The target is a NUMOD4 domain-containing protein from Cytophagales.

Target sequence: MAKKVSFMHLVDRVWDIQGFPNYFFGHDKQLYRFDSRGQVKINKRVVIGTTQGYVLKRKFYSLSQLRPLLRRSSSCEQPIIDHPADS

Starting nanobody, numbered sequentially along its chain: DVQLVESGGGLVQAGGSLRLSCAASGFTFSSYPMYWGRQAPGKGREWVSGITALTGRTAYASSVKGRFTISRDNAKNTLYLQMNNLKPEDTALYYCARVVIDYDSGNLIAYWGQGTQVTVSS

Predicted structure:
């Protein structure tokens, strides 16, 4: 079994999303979410054809659909503990 | 191409100090969180410290907290690790890293430099 190395990914929370309080965009332009334990998880980007977006609350939203909902965040960032990829 | 070049390692007595540098090129340094890791002889690589891009928030492994200080100078595209009160168990090859998200898998991918050797004698 491959040895796992813990890796803490730090994120600057920059944009909150109106109507989706458990989601935010980081300075790296990636979407993150809080899980039920309050931990921050990467919210994977989805590409459908040439359209990029994300799934929030089980529904797909394109980047253009999300943009008008963005609000600047003043919240503290939460570290992300991610599992490293196998070597 | 992304390049990360570590320097500042060396031989130091226990209780001593060293300051490591990591010169970055080939990407917008100021836009990314940056990390230090290390690999001791016969062991796997471990995360040591990280610093965010925008707010400069820091985090440390428990084994180094209070002794090591990570910092960055975005004007010089340089990451630093100030290591104080060094112990023999800090002996390792020290690497800086840039981390990106693999959008296909959602996993983190670390790009490491070549490393700079730190040896702490008792």

Nothing here is measured: every structure and every effect on binding is a prediction.

## Design 1: Ile51Trp, Tyr103Thr

The binder's Ile51, in CDR2, only grazes target Leu10, while Tyr103, in CDR3, rests against target Gln30 and Arg45. With both replaced, the nanobody is predicted to bind worse, so the starting design remains the parent sequence. No reliable pose emerges. Threonine may give up useful surface, or tryptophan may crowd CDR2.

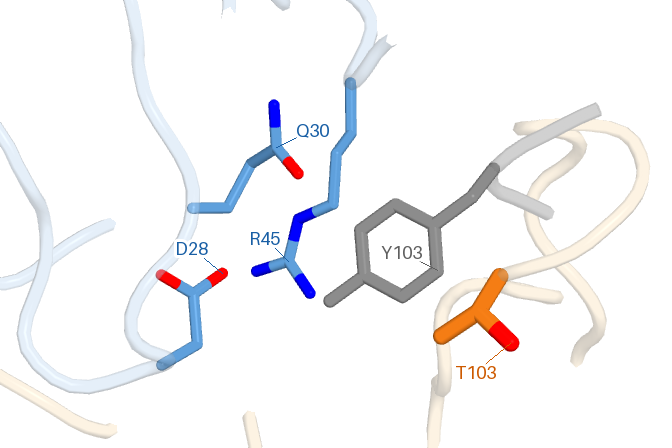
Tyr103Thr overlaid on the parent pose, with the old side chain in gray, the new one in orange and target Asp28, Gln30 and Arg45 in blue. Only one of the repeated predictions is pictured each time, with dashes for its possible hydrogen bonds; the text follows the consensus of the predictions, so the two can differ.

## Design 2: Thr52Ser, Tyr103Pro

Thr52 in CDR2 touches target Leu10 and Asp12, hydrogen bonding to the latter, and binder Tyr103 lies against target Gln30 and Arg45. This pair of mutations is predicted to bind better, and both enter the parent sequence.

Ser52 keeps the hydrogen bond. Pro103 sits against target Arg45 and forms a backbone-to-backbone hydrogen bond with it, while binder Asp104 gains a salt bridge to the same arginine. Binder Pro33 and Leu108 also pick up target His27 and Ala85, respectively. Proline may hold CDR3 in a shape that suits Arg45, although neither mutation is tested alone.

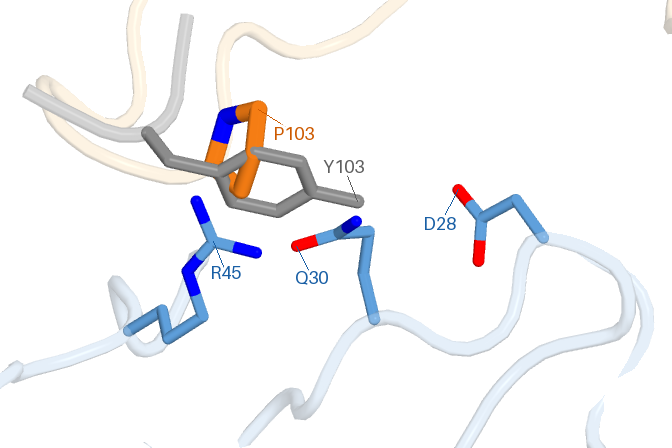
Tyr103Pro beside target Asp28, Gln30 and Arg45.

## Design 3: Ile51Phe, Arg57His, Asp104Trp

In CDR2, Ile51 brushes target Leu10, and Arg57 lies along target Glu77 and hydrogen bonds to its backbone. Asp104 in CDR3 makes the salt bridge to target Arg45. The design is predicted to bind far worse than the parent sequence and cannot be placed with confidence. Losing the charge pair is one plausible cause.

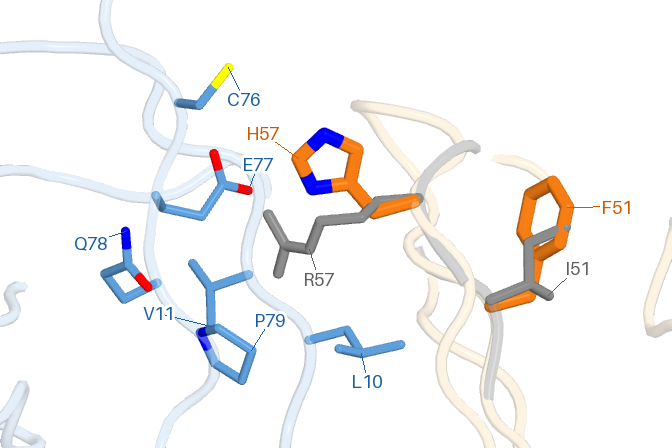
Arg57His and Ile51Phe overlaid on the parent pose, near target Leu10, Glu77 and Gln78.

## Design 4: Leu54Lys, Ala59Tyr, Ser105His

Leu54 in CDR2 covers target Asp12 and His27, and its backbone hydrogen bonds to that aspartate. Binder Ala59 touches target Leu10, and Ser105 in CDR3 just reaches target Lys44. Predicted binding is far worse, with no dependable pose. Tyrosine may be too large for the space beside Leu10, though the other mutations could also contribute.

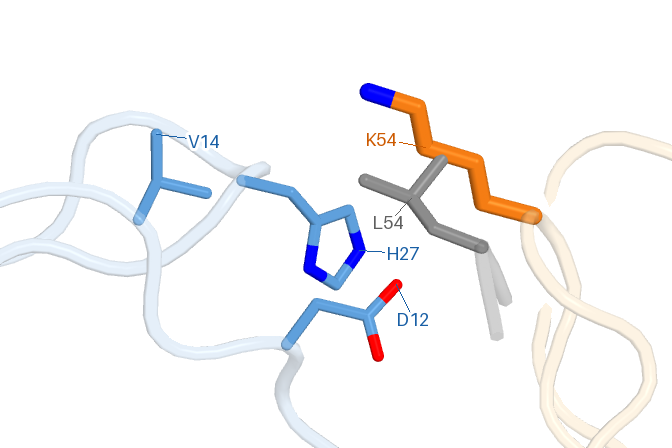
Leu54Lys with target Asp12, Val14 and His27.

## Design 5: Ser52His, Arg57Ile

Both mutations replace hydrogen bond donors in CDR2: Ser52 bonds to target Asp12, and Arg57 to the backbone of target Glu77. The result is predicted to bind far worse, and its contacts are uncertain. Isoleucine's side chain cannot donate a hydrogen bond, and histidine may not reproduce serine's geometry.

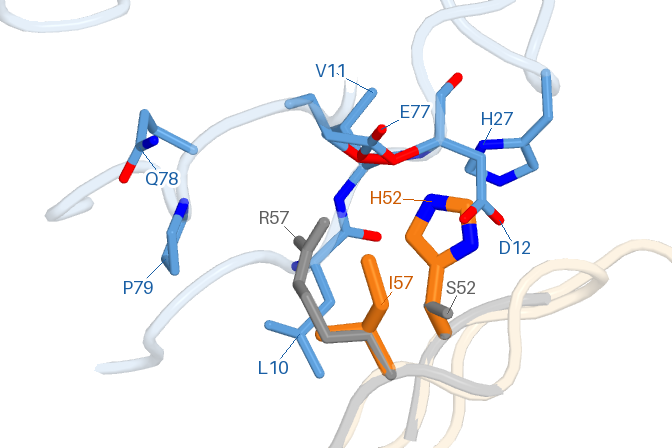
Arg57Ile and Ser52His on the parent pose, near target Leu10, Asp12 and Glu77.

## Design 6: Arg57Glu, Val99Leu, Pro103Glu

Binder Arg57 contacts target Glu77. In CDR3, Val99 leans on target Phe7, and Pro103 pairs with the backbone of target Arg45. This combination is expected to bind far worse and yields no trustworthy pose. A glutamate at 57 could repel Glu77, and removing the proline could loosen CDR3.

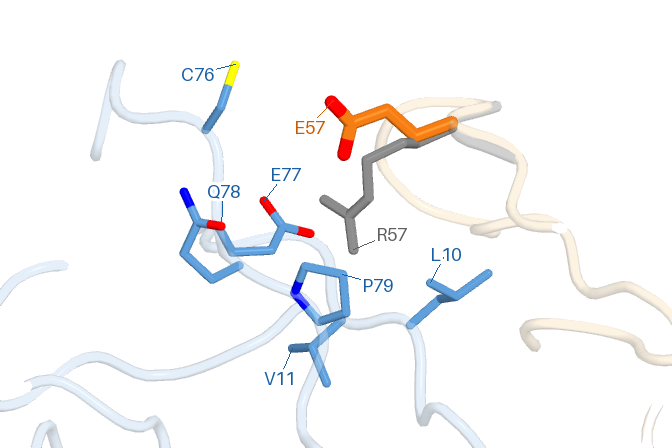
Arg57Glu superimposed on the parent pose, with target Val11, Glu77, Gln78 and Pro79.

## Design 7: Ser52Arg, Ala59Tyr

Two small CDR2 residues grow: Ser52, which hydrogen bonds to target Asp12, and Ala59, which touches target Leu10. The prediction is for far worse binding, with the arrangement of the complex unresolved. Both designs containing Ala59Tyr have now fared badly, so the arginine is not necessarily at fault.

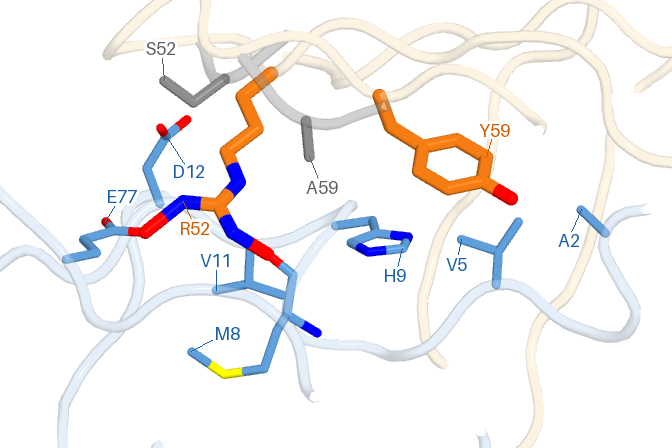
Ser52Arg and Ala59Tyr with target Met8, His9, Val11 and Asp12.

## Design 8: Pro33Val, Ala59Tyr, Ile101Leu

Pro33 in CDR1 meets target His27, and binder Ala59 meets target Leu10. Ile101 in CDR3 nestles among target His9, Gln30, Tyr32 and Ile42. The nanobody is predicted to bind far worse, without a reliable pose. Ala59Tyr is again the shared suspect, but leucine's different branching might also fit the patch around Tyr32 poorly.

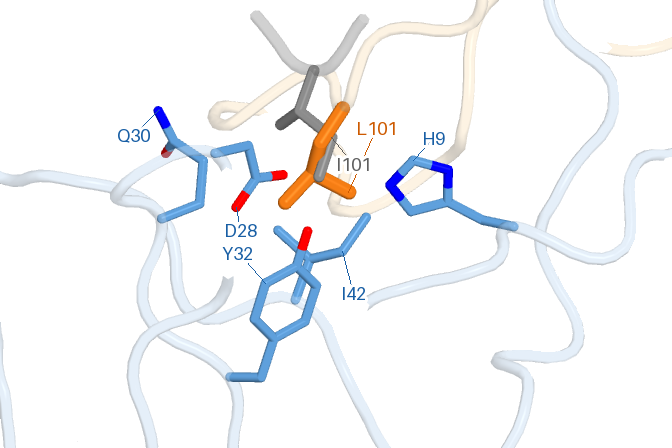
Ile101Leu on the parent pose, among target His9, Gln30, Tyr32 and Ile42.

## Design 9: Tyr35Trp, Leu108Tyr

Tyr35 in CDR1 contacts target Phe7 and Leu10, and hydrogen bonds to the target's His9 and Leu10 backbone. Leu108 in CDR3 touches target His9 and Ala85. Enlarging both gives a design predicted to bind far worse, with no clear placement. Tryptophan lacks tyrosine's hydroxyl, and two bulkier side chains may crowd the strand around His9.

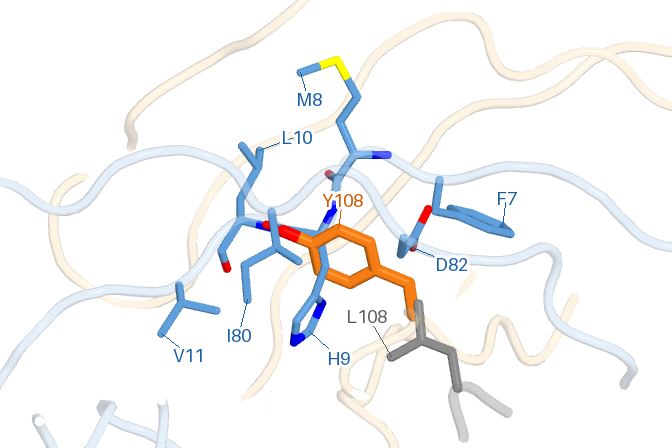
Leu108Tyr overlaid on the parent pose, near target Phe7, His9, Ile80 and Asp82.

## Design 10: Ser52Arg, Arg57Tyr

This pair moves an arginine within CDR2, replacing Ser52, the partner of target Asp12, and Arg57, the partner of target Glu77. It is predicted to bind far worse, and the new contacts cannot be assigned. Arginine at 52 may lack room with a tyrosine nearby at 57.

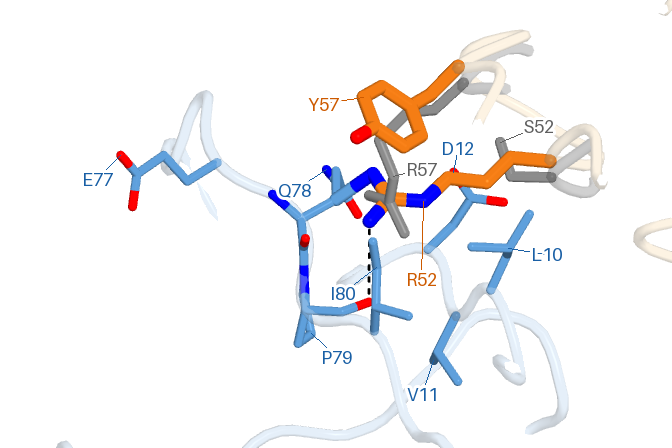
Ser52Arg and Arg57Tyr with target Leu10, Asp12, Glu77 and Gln78.

## Design 11: Gly50Tyr, Leu108Ile, Ala110Asn

Gly50 in CDR2 skims target Leu10. In CDR3, Leu108 touches target His9 and Ala85, while Ala110 rests on target Phe7 and shares a backbone hydrogen bond with target Asp86. Modelled binding is far worse, and the pose is uncertain. A ring in place of glycine could collide with Leu10, and polar asparagine may suit Phe7 less than alanine does.

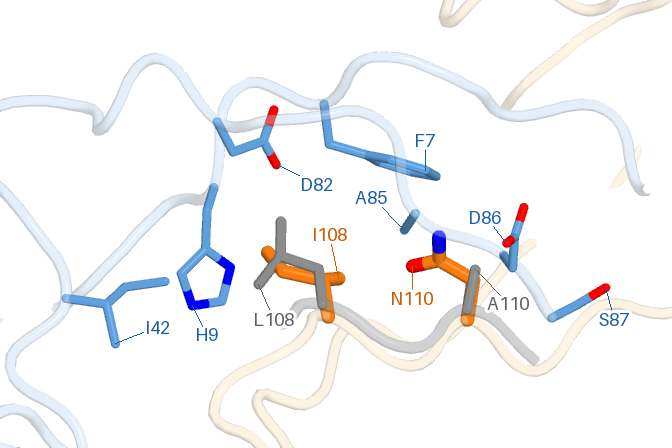
Leu108Ile and Ala110Asn on the parent pose, with target Phe7, His9, Ala85 and Asp86.

## Design 12: Ala53Tyr, Ala110Asn

Ala53 in CDR2 touches target His27 and gives a backbone hydrogen bond to target Asp12. Binder Ala110 contacts target Phe7 and Asp86. Without these alanines, the design is predicted to bind far worse and has no convincing pose. Either site may need a small side chain, but their effects cannot be separated.

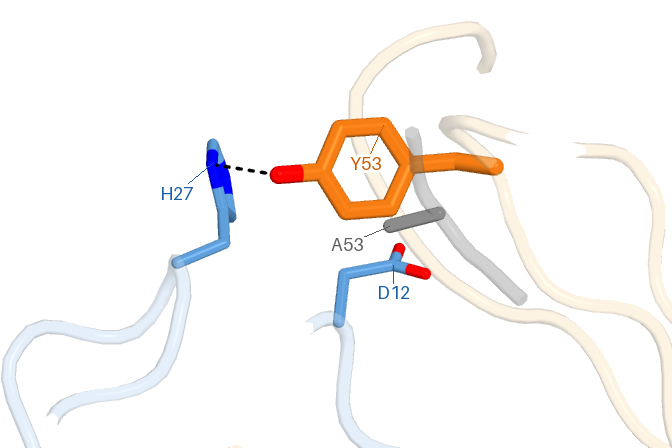
Ala53Tyr beside target Asp12 and His27.

## Design 13: Pro103Arg, Ser105Asp

In CDR3, Pro103 lies against target Arg45 and bonds to its backbone, and Ser105 makes only glancing contact with target Lys44. The design is predicted to bind worse. No dependable pose shows whether the new aspartate reaches Lys44, and an arginine at 103 may be repelled by this basic stretch of the target.

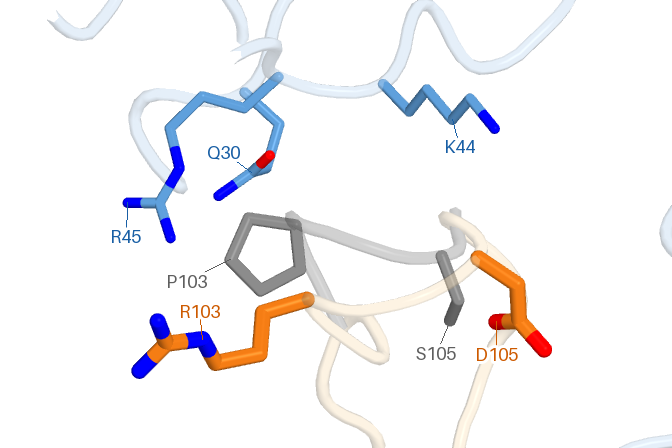
Pro103Arg and Ser105Asp superimposed on the parent pose, near target Gln30, Lys44 and Arg45.

## Design 14: Ser31Asn, Tyr35Trp, Ser105Glu

Binder Ser31 and Ser105 sit at the fringe, by target His27 and Lys44 respectively, whereas binder Tyr35 engages target Phe7, His9 and Leu10. Predicted binding is far worse, with no reliable pose, and design 2 remains the parent sequence. Tyr35Trp is shared with design 9, suggesting that tryptophan is too bulky here.

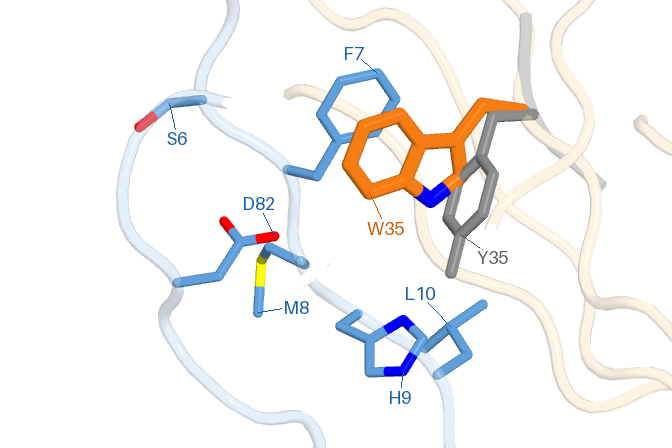
Tyr35Trp on the parent pose, along target Phe7, Met8, His9 and Leu10.

## Design 15: Tyr35Asp, Ile101Val

Two central binder residues shrink. Tyr35 touches target Phe7 and hydrogen bonds to target His9 and Leu10, and Ile101 contacts target His9, Gln30, Tyr32 and Ile42. The design is predicted to bind better and becomes the parent sequence.

Asp35 now touches target Met8 and hydrogen bonds to its backbone, while Val101 keeps all its partners except His9. Framework Trp47 gains contact and a backbone-to-backbone hydrogen bond with target Val5, and binder Pro33 reaches target His9. In exchange, binder Leu108 leaves target Ala85 and binder Trp112 leaves target Phe7. A shorter residue at 35 may let the target's N-terminal segment settle against the framework, though Ile101Val may share the credit.

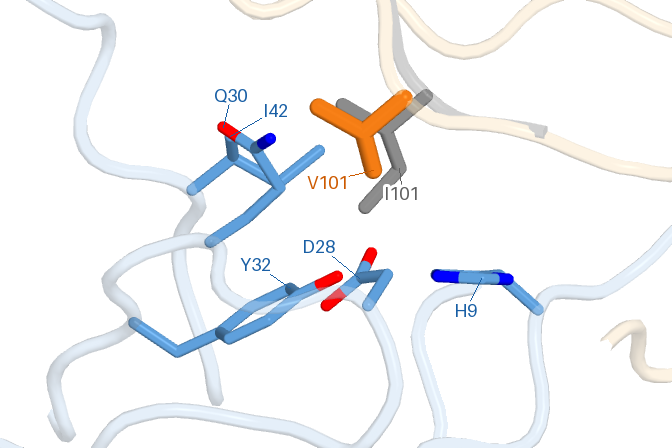
Ile101Val among target His9, Gln30, Tyr32 and Ile42.

## Design 16: Gly106Ala, Asn107Thr

In CDR3, Gly106 grazes target Ile42 and Lys44, and Asn107 has no lasting contact with the target. Compared with the new parent sequence, this design is predicted to bind worse.

Ala106 sits more firmly on Ile42 and Lys44, and Thr107 brushes Ile42. However, binder Asp35 no longer lies against target Met8, and binder Trp47 loses its hold on target Val5, which the binder's own Arg45 now touches. The local gain seems to cost more valuable contacts elsewhere.

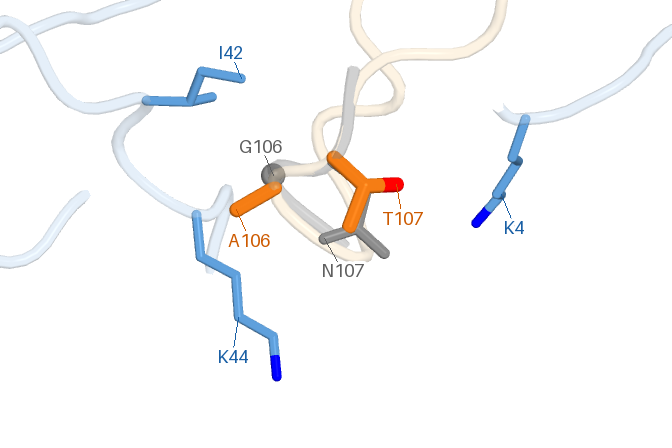
Gly106Ala and Asn107Thr with target Lys4, Ile42 and Lys44.

## Design 17: Ser52Arg, Arg57Thr, Asn107Thr

In the current parent sequence, Ser52 touches target Leu10 and hydrogen bonds to target Asp12. Binder Arg57 rests on target Gln78 and bonds to the backbones of target Val11 and Pro79, while binder Asn107 has no steady partner. The design is predicted to bind better, and all three mutations are carried forward.

Arg52 stretches across target Leu10, Val11, Asp12 and Gln78, hydrogen bonding to the backbones of Val11, Gln78 and Pro79. Thr57 only skims the target, and Thr107 stays clear. Binder Pro33 shifts from target His9 to Leu10, and binder Ala53 and Val101 gain target His27 and His9, respectively.

Arg52 appears to take over the role of Arg57, offering its guanidinium group to backbone carbonyls. The same mutation fares badly in designs 7 and 10, so it may depend on a small neighbor at 57, on the mutations from design 15, or on avoiding tyrosine at 57 and 59.

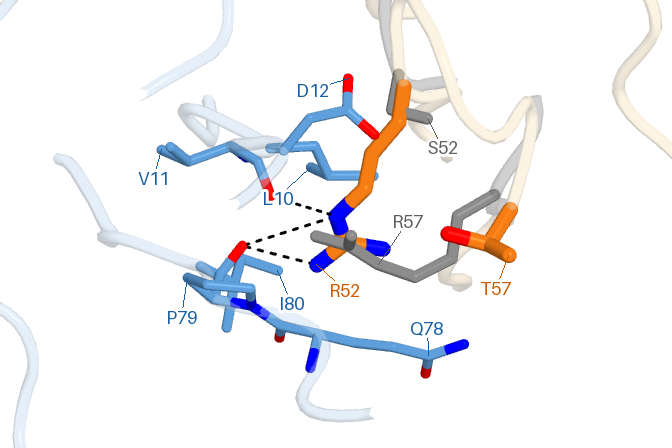
Ser52Arg and Arg57Thr with target Leu10, Val11, Asp12, Gln78 and Pro79.

## Design 18: Asp35Tyr, Arg52Ser

Two binder positions return to earlier residues. Asp35 bonds to the backbone of target Met8, and Arg52 to those of target Val11, Gln78 and Pro79. The reverted design is predicted to bind far worse.

Tyr35 recovers its hydrogen bonds to target His9 and Leu10, and Ser52 its bond to target Asp12. Yet binder Trp47 loses target Val5, and binder Val99 loses target His9. With threonine at 57, neither CDR2 position offers an arginine to the target backbone, which probably adds to the loss.

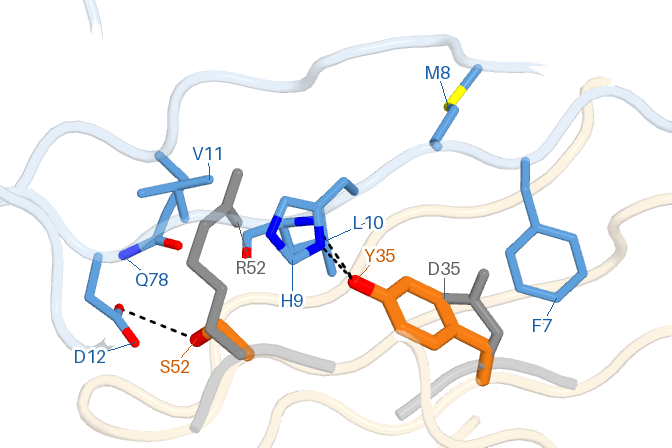
Arg52Ser and Asp35Tyr with target Phe7 through Asp12 and Gln78.

## Design 19: Asp104Gln, Leu108Ile, Ala110Tyr

All three sites are in CDR3. Asp104 pairs with target Arg45, Leu108 sits among target Phe7, His9, Ile42, Ile81 and His83, and Ala110 touches target Phe7. The nanobody is predicted to bind far worse and cannot be placed reliably. Glutamine lacks the charge for a salt bridge, and the other mutations may disturb the fit around Phe7.

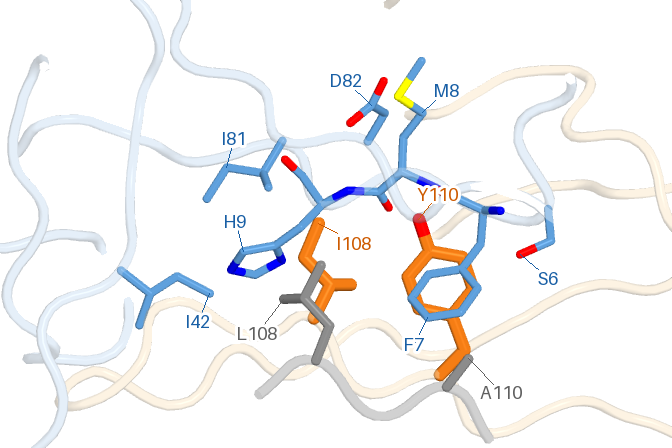
Leu108Ile and Ala110Tyr overlaid on the parent pose, near target Phe7, His9, Ile42 and Ile81.

## What the predictions favor

Design 17 is the best overall and is predicted to bind far better than the starting nanobody. It carries Tyr35Asp, Thr52Arg, Arg57Thr, Ile101Val, Tyr103Pro and Asn107Thr.

Final sequence: DVQLVESGGGLVQAGGSLRLSCAASGFTFSSYPMDWGRQAPGKGREWVSGIRALTGTTAYASSVKGRFTISRDNAKNTLYLQMNNLKPEDTALYYCARVVVDPDSGTLIAYWGQGTQVTVSS

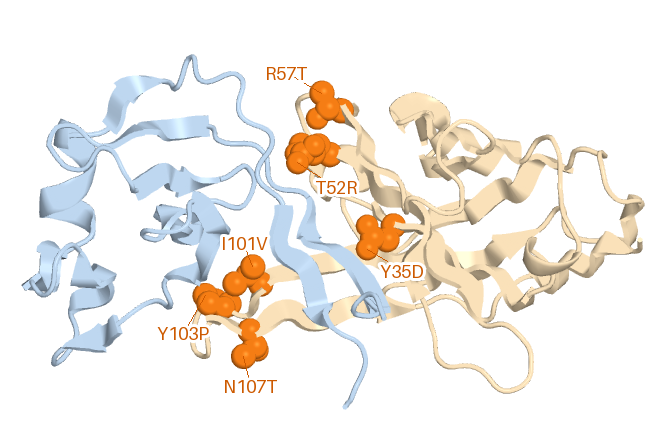
The final complex, with the target in pale blue, the binder in pale orange and side chains that differ from the start as orange spheres.

The predictions favor a binder that hydrogen bonds to this target's exposed backbone. A short, polar Asp35 meets target Met8, framework Trp47 pairs with target Val5, and a long Arg52, beside a small Thr57, links target Val11, Gln78 and Pro79. The backbone of binder residues 53 to 55 and the Thr55 hydroxyl hold target Asp12.

In CDR3, they favor modest aliphatic side chains at 99, 101, 108 and 110 over the target surface formed by Phe7, His9, Tyr32 and Ile42, with proline at 103 and an acidic residue at 104 facing target Arg45.

They argue against tryptophan at 35, new aromatic rings at 50, 51, 53, 59, 108 or 110, charged residues at 103, and loss of the charge at 104. Because every design combines mutations, these preferences are inferred from combinations, and a residue such as Arg52 is best judged together with its neighbors.